User: The target is a GAF and ANTAR domain-containing protein from Streptomycetaceae: MIRVAREQRLAEIFVEVADSLIDEFDVIDFLQNLSTRCVELLGVSAAGILLADQYGDLQIIAASDEHTRLLELFALQHAQGPCVECYRSGSARTNINLTDLTATAAWPQFASRARASGFTVTHALPLRLRTRIVGALSLFQAAPAPPLGIEGVALAQALGDVATIAILQQRTLEQTYVEKGQLQAALTSRILVEQAKGVLAERWQTTVDEAFVAFRKYARSQHLRLSDFARQIIEGGFDTDQIPFPVVAPPAPQ
The starting design is a 66-residue minibinder: MTVLEWYFAAIQLFREGESEPSDEVVEKLKQIAKENGLDFPEEQLDKLARAFVYLGFLQYKYLYKQ
Where does it sit?

Model: Its first and third helices cover a largely hydrophobic, helical surface, including target A11, F14, V15, A18, L155 and I165, bordered by polar target residues such as Q8, R130, D161 and Q169. All structures and outcomes here are computed predictions, untested by experiment.

User: The first candidate makes substitutions Q44L and L58Y in binder helix 3. Q44 hydrogen-bonds to target Q8, and L58 rests against target I165 and Q169. Verdict on the pair?

Model: Predicted to be detrimental, so the start remains the baseline. Leucine cannot keep the hydrogen bond, and Y58 retains only target I165. Binder F8, Y54 and L55 also lose contacts, suggesting a wider disturbance of the fit.

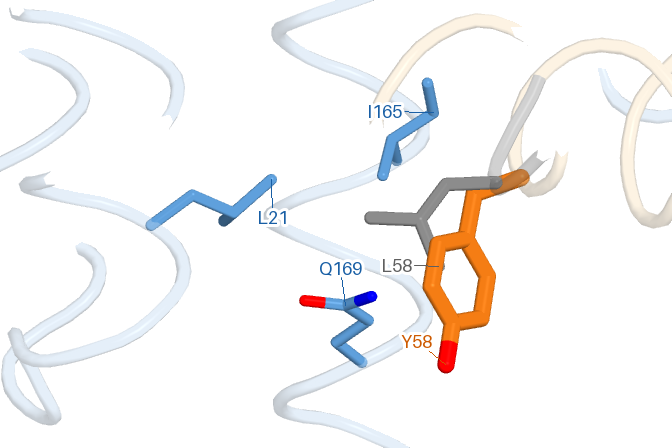
L58Y, with the old side chain gray, the new one orange, and target L21, I165 and Q169 blue. In every panel, a dashed line is a polar contact in that particular model; the text follows the consensus of the predictions, so the two can differ.

User: Binder K47 touches target V15, while Y54 lies against target A18, L21 and I22, hydrogen-bonding to Q169 and the L21 backbone. Is K47P with Y54M a gain-of-affinity change?

Model: No, it reduces predicted affinity. P47 only grazes target V15, and M54 keeps just target I22. Methionine lacks tyrosine's ring and hydroxyl, and proline may distort helix 3, so either could be responsible.

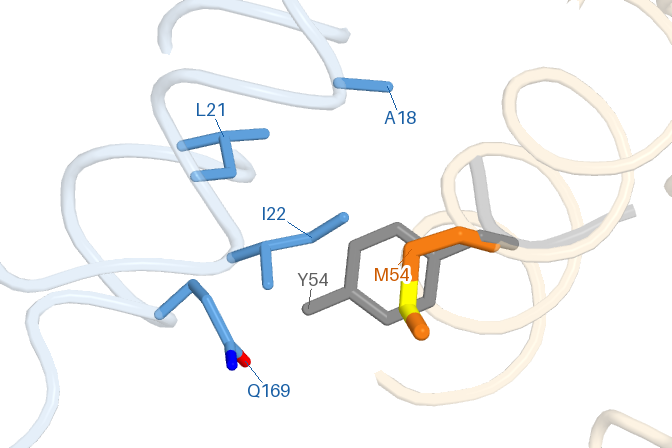
Y54M beside target A18, L21, I22 and Q169.

User: Binder L55 sits on target F14, V17 and A18, and L63 on target D161. Classify the L55Q, L63K variant as affinity-enhancing, affinity-reducing or neutral.

Model: Strongly affinity-reducing in the prediction, with no reliable bound arrangement. Burying polar glutamine in a hydrophobic patch is a plausible cost, though the lysine may contribute.

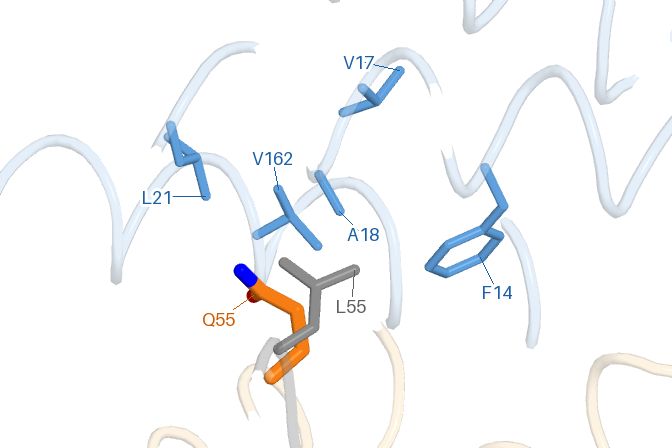
L55Q among target F14, V17, A18, L21 and V162.

User: Assume L55R is introduced at that same patch, along with Y62F. Binder Y62 contacts target I165, L168 and Q169, hydrogen-bonding to Q169 and T172. Is binding predicted to drop?

Model: Yes, it is predicted to drop sharply, and the binder's placement becomes uncertain. Phenylalanine lacks the hydroxyl, but a similar result with L55Q suggests that position 55 needs a nonpolar side chain.

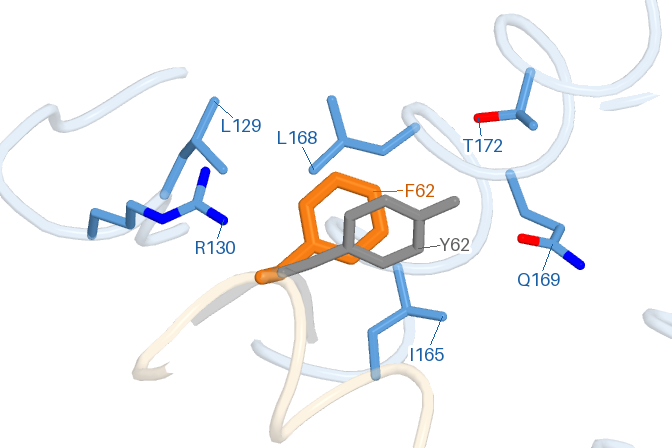
Y62F overlaid on the earlier design's pose, near target I165, L168, Q169 and T172.

User: Binder Y7, in helix 1, leans on target F14, and loop residue F40 skims target Q8 and A11. Gain, loss or no change from Y7F with F40V?

Model: A large predicted loss. F7 still meets target F14, V40 has no lasting target contact, and binder Y62 loses target I165. These small shifts hardly explain the result; the hydroxyl or the loop's ring might support the binder's own fold.

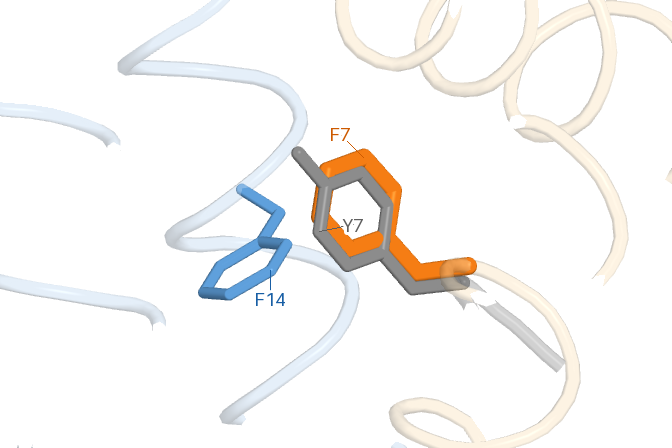
Y7F next to target F14.

User: Binder P21 lies in a loop without stable target contact. Verdict on P21V?

Model: Predicted to be beneficial, and it becomes the baseline. Valine does not engage the target either, and binder Y62 loses its packing against target I165, so the contacts offer no explanation. Replacing proline may let the loop settle differently.

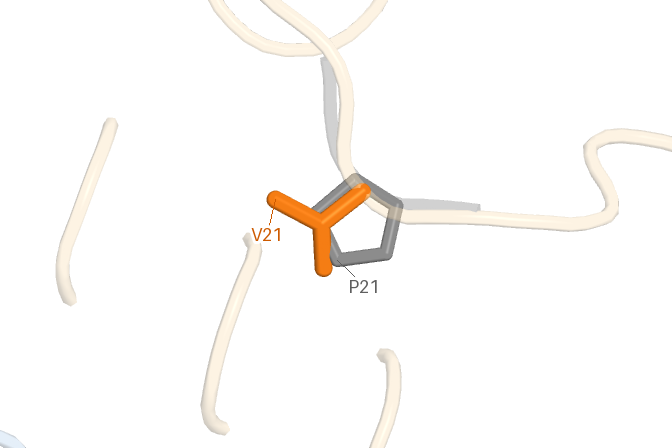
P21V, with no target residue close enough to draw.

User: Binder I32, in helix 2, has no regular target contact, while terminal Q66 makes a backbone hydrogen bond to target R130. Do I32K and Q66R together raise affinity?

Model: No, modelled affinity falls. K32 stays off the interface and R66 only brushes target R130, although binder Y62 gains a hydrogen bond to target T172. Repulsion between the arginines, or poorer packing inside the binder, could be the cause.

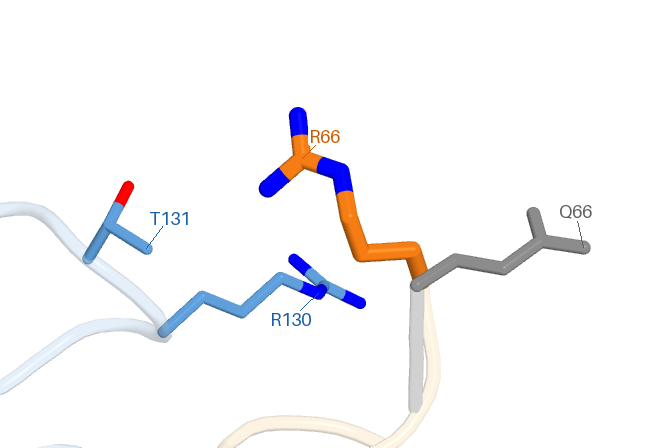
Q66R near target R130 and T131.

User: In binder helix 3, L48 covers target A11 and V15, and the K61 backbone bonds to target R130. How would you classify L48Q with K61R?

Model: Affinity-reducing, by prediction. Q48 touches target A11 and hydrogen-bonds to its backbone but gives up V15. R61 keeps its backbone bond to target R130, while binder Q66 loses its own. The new polar contact probably fails to repay the lost hydrophobic cover.

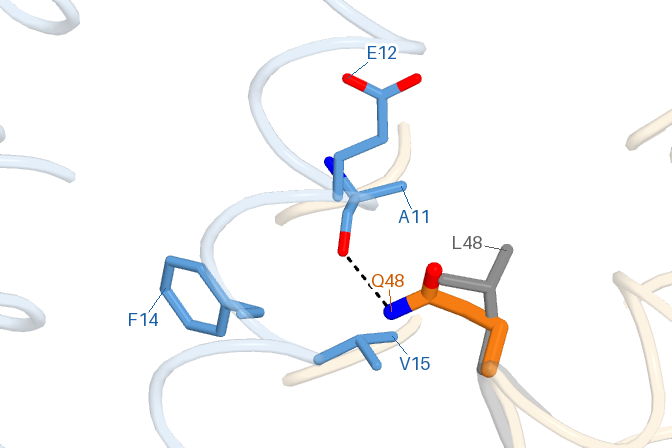
L48Q beside target A11, E12, F14 and V15.

User: Binder L4, in helix 1, nestles against target A154 and L155. Assume L4K alone is introduced. Is binding predicted to drop?

Model: Yes, a steep drop is predicted, and no dependable pose emerges. Here the effect belongs to a single substitution. A charged side chain probably suits this nonpolar patch poorly, even with target E151 nearby.

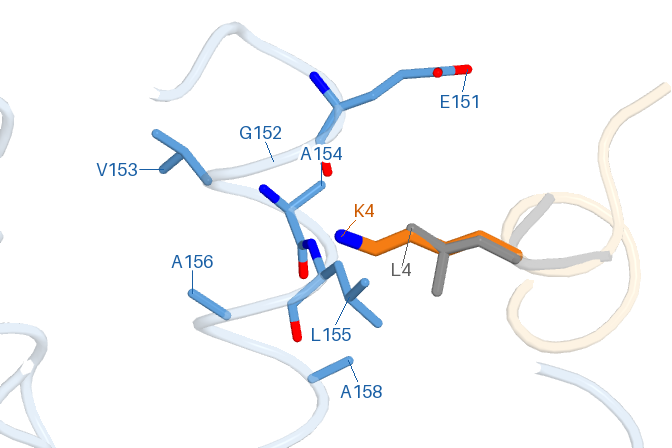
L4K overlaid on the earlier design's pose, near target E151, A154, L155 and A158.

User: Binder F8 touches target A158, while L63 touches target D161 and shares a backbone hydrogen bond with target R130. Gain, loss or no change from F8D with L63M?

Model: Essentially no predicted change, so the baseline stays. D8 leaves the interface, while M63 lies against target R128 and D161. Elsewhere, contacts are both gained and lost. Either the ring is dispensable and methionine a fair substitute for leucine, or opposing effects cancel.

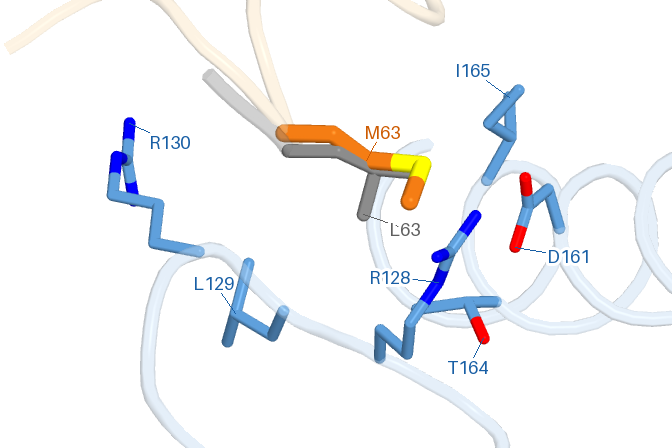
L63M among target R128, R130, D161, T164 and I165.

User: Binder E16, in helix 1, has no persistent target contact. Q59, in helix 3, hydrogen-bonds to target D161 and touches I165. Verdict on E16N with Q59A?

Model: Beneficial in the prediction, and both join P21V in the baseline. N16 remains off the interface and A59 scarcely reaches target I165. Binder F52, L58 and Y62 gain packing on target A11, L21 and I165 respectively, while some contacts with target F14 and V15 disappear. Alanine may let helix 3 reseat, but its effect cannot be separated from E16N.

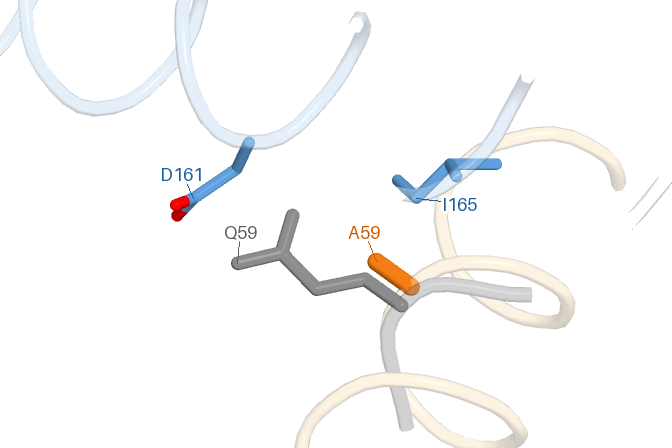
Q59A beside target D161 and I165.

User: Binder L4 now contacts target F14, A154 and L155, and Q44 still bonds to target Q8. Is L4R with Q44L a gain-of-affinity change?

Model: No, computed affinity falls heavily, with no trustworthy pose. This echoes L4K and suggests that positive charge is unwelcome there, though removing the glutamine may add to the cost.

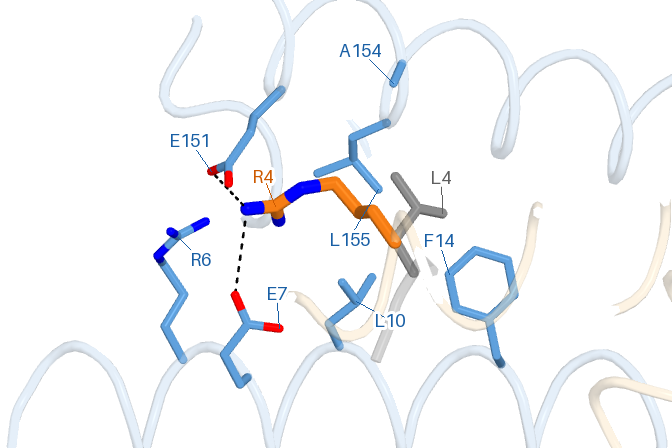
L4R near target L10, F14, E151, A154 and L155.

User: Binder L63 now rests on target D161, T164 and I165. Classify L63S as enhancing, reducing or neutral.

Model: Predicted to reduce affinity. Serine makes only glancing contact with target R128, R130 and D161, and binder Q44 loses its bond to target Q8. Despite some new contacts elsewhere, serine seems too small to cover the surface that leucine occupies.

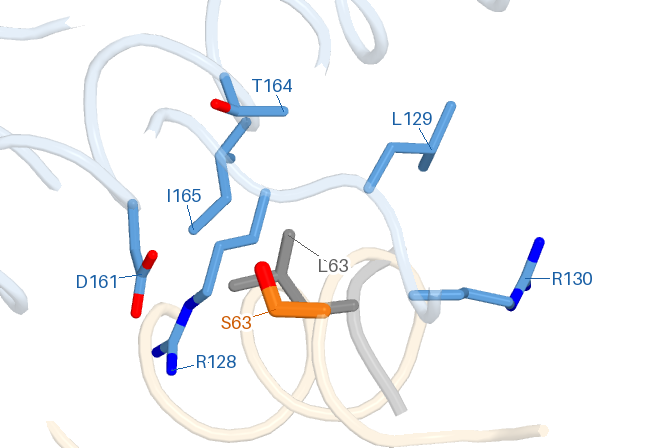
L63S among target R128, R130, D161, T164 and I165.

User: Binder loop residue S19 has no settled target contact. Y62 lies on target I165, L168 and Q169, hydrogen-bonding to Q169 and T172. With S19D and Y62R, is binding predicted to drop?

Model: No, it is predicted to rise, and both enter the baseline. D19 stays off the interface, and R62 merely brushes target L129, R130 and L168. Binder K47 and L48 regain target V15 and L55 regains target F14, while binder F8, F52 and Y54 lose contacts. Better seating on the hydrophobic patch is possible, but the contacts give no clear explanation.

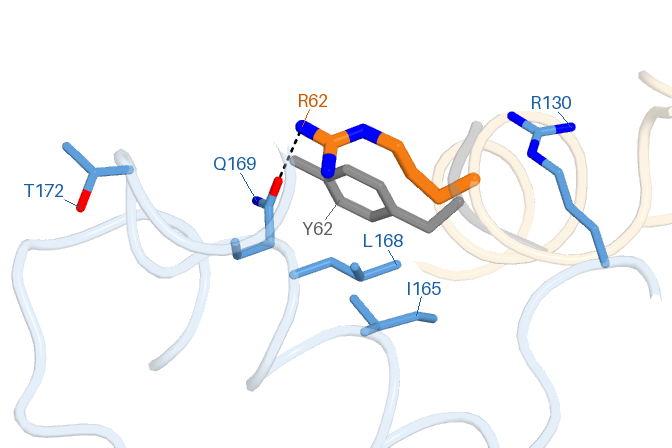
Y62R near target R130, I165, L168, Q169 and T172.

User: Binder Q12, in helix 1, has no sustained target contact, and R62 has only those light ones. Gain, loss or no change from Q12E with R62Y?

Model: A predicted loss. Tyrosine recovers its former packing and its hydrogen bonds to target Q169 and T172, but binder Y64 loses packing on target D161. This fits a preference for arginine at 62, although Q12E could also be responsible. A better-connected residue need not make a better design.

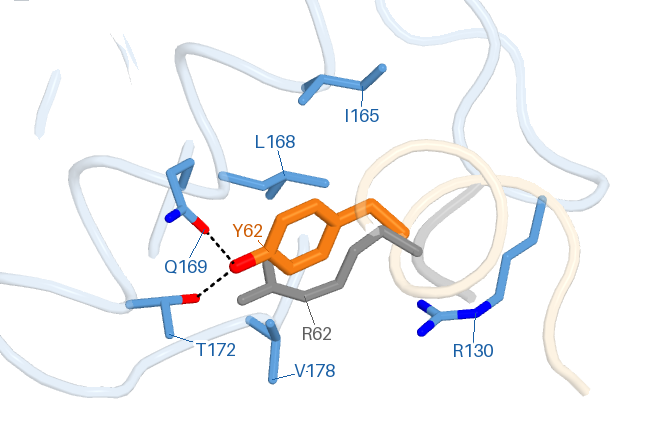
R62Y beside target R130, I165, L168, Q169 and T172.

User: Binder Q44 bonds to target Q8, and Q66 now just grazes target R130. Verdict on Q44L with Q66D?

Model: Predicted to be strongly detrimental. L44 has no stable target contact, D66 hardly reaches target T131, and binder Y54 loses target A18 and L21. Each candidate with Q44L fares worse, which suggests its hydrogen bond matters, though the substitution never appears alone.

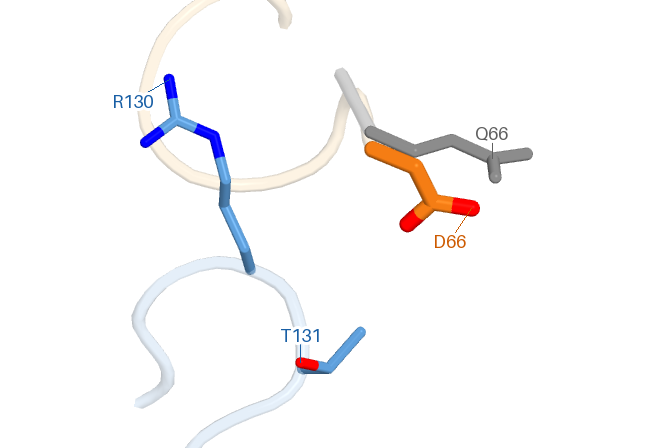
Q66D near target R130 and T131.

User: Binder L4 sits against target A154 and L155, while Y64, in helix 3, touches and hydrogen-bonds to target D161. Do L4F and Y64F together improve affinity?

Model: No, predicted affinity is much lower, and the binder cannot be placed with confidence. The ring may be too bulky at position 4, and F64 lacks the hydroxyl that can bond to aspartate. Either could account for it.

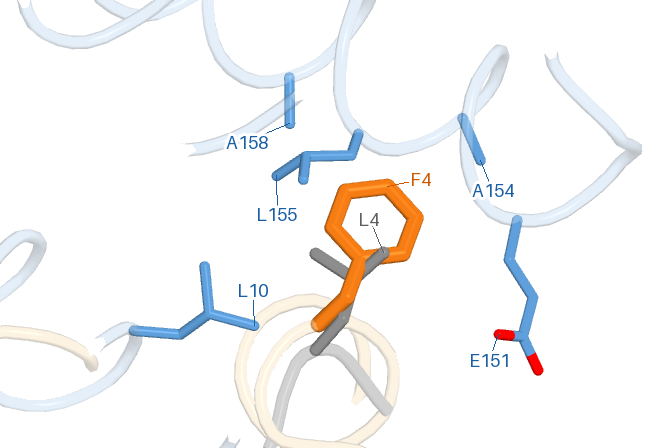
L4F among target L10, E151, A154, L155 and A158.

User: Which design comes out best overall?

Model: The one carrying E16N, S19D, P21V, Q59A and Y62R. It is predicted to be far better than the start, with a confidently modelled interface.
Its sequence is: MTVLEWYFAAIQLFRNGEDEVSDEVVEKLKQIAKENGLDFPEEQLDKLARAFVYLGFLAYKRLYKQ

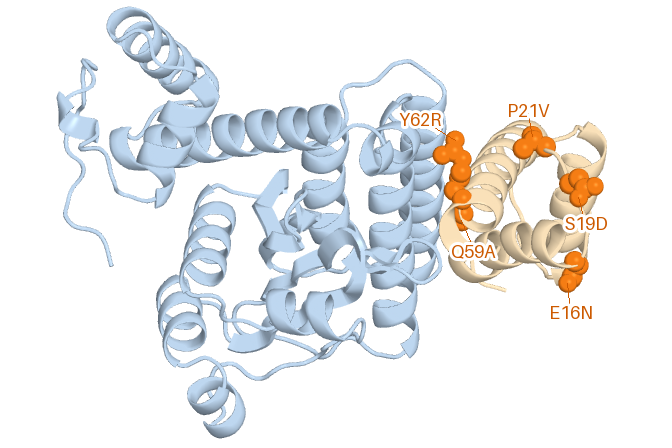
The whole final complex, with the target pale blue, the binder pale orange, and side chains that differ from the start as orange spheres.

User: What does this target want from a binder?

Model: The predictions favor a hydrophobic center. In binder helix 1, V3 covers target E7, L10 and A11, L4 meets target A154 and L155, and Y7 meets target F14. In helix 3, L48, A51, F52, Y54 and L55 follow the target helix from A11 to I22, while binder L58 and L63 reach target I165. Single substitutions give the clearest support for leucine at 4 and a sizeable nonpolar side chain at 63.

Around the rim, they favor keeping hydrogen bonds from binder Q44, Y54 and Y64 to target Q8, Q169 and D161 respectively, plus binder backbone bonds to target R130. Binder V21 is favored by itself, whereas A59 and R62 are supported only alongside N16 and D19.

They disfavor positive charge at binder position 4 and serine at 63. Less certainly, because the substitutions come paired, they argue against polar residues at 48 or 55, proline within helix 3, leucine at 44, and combining Y7F with F40V.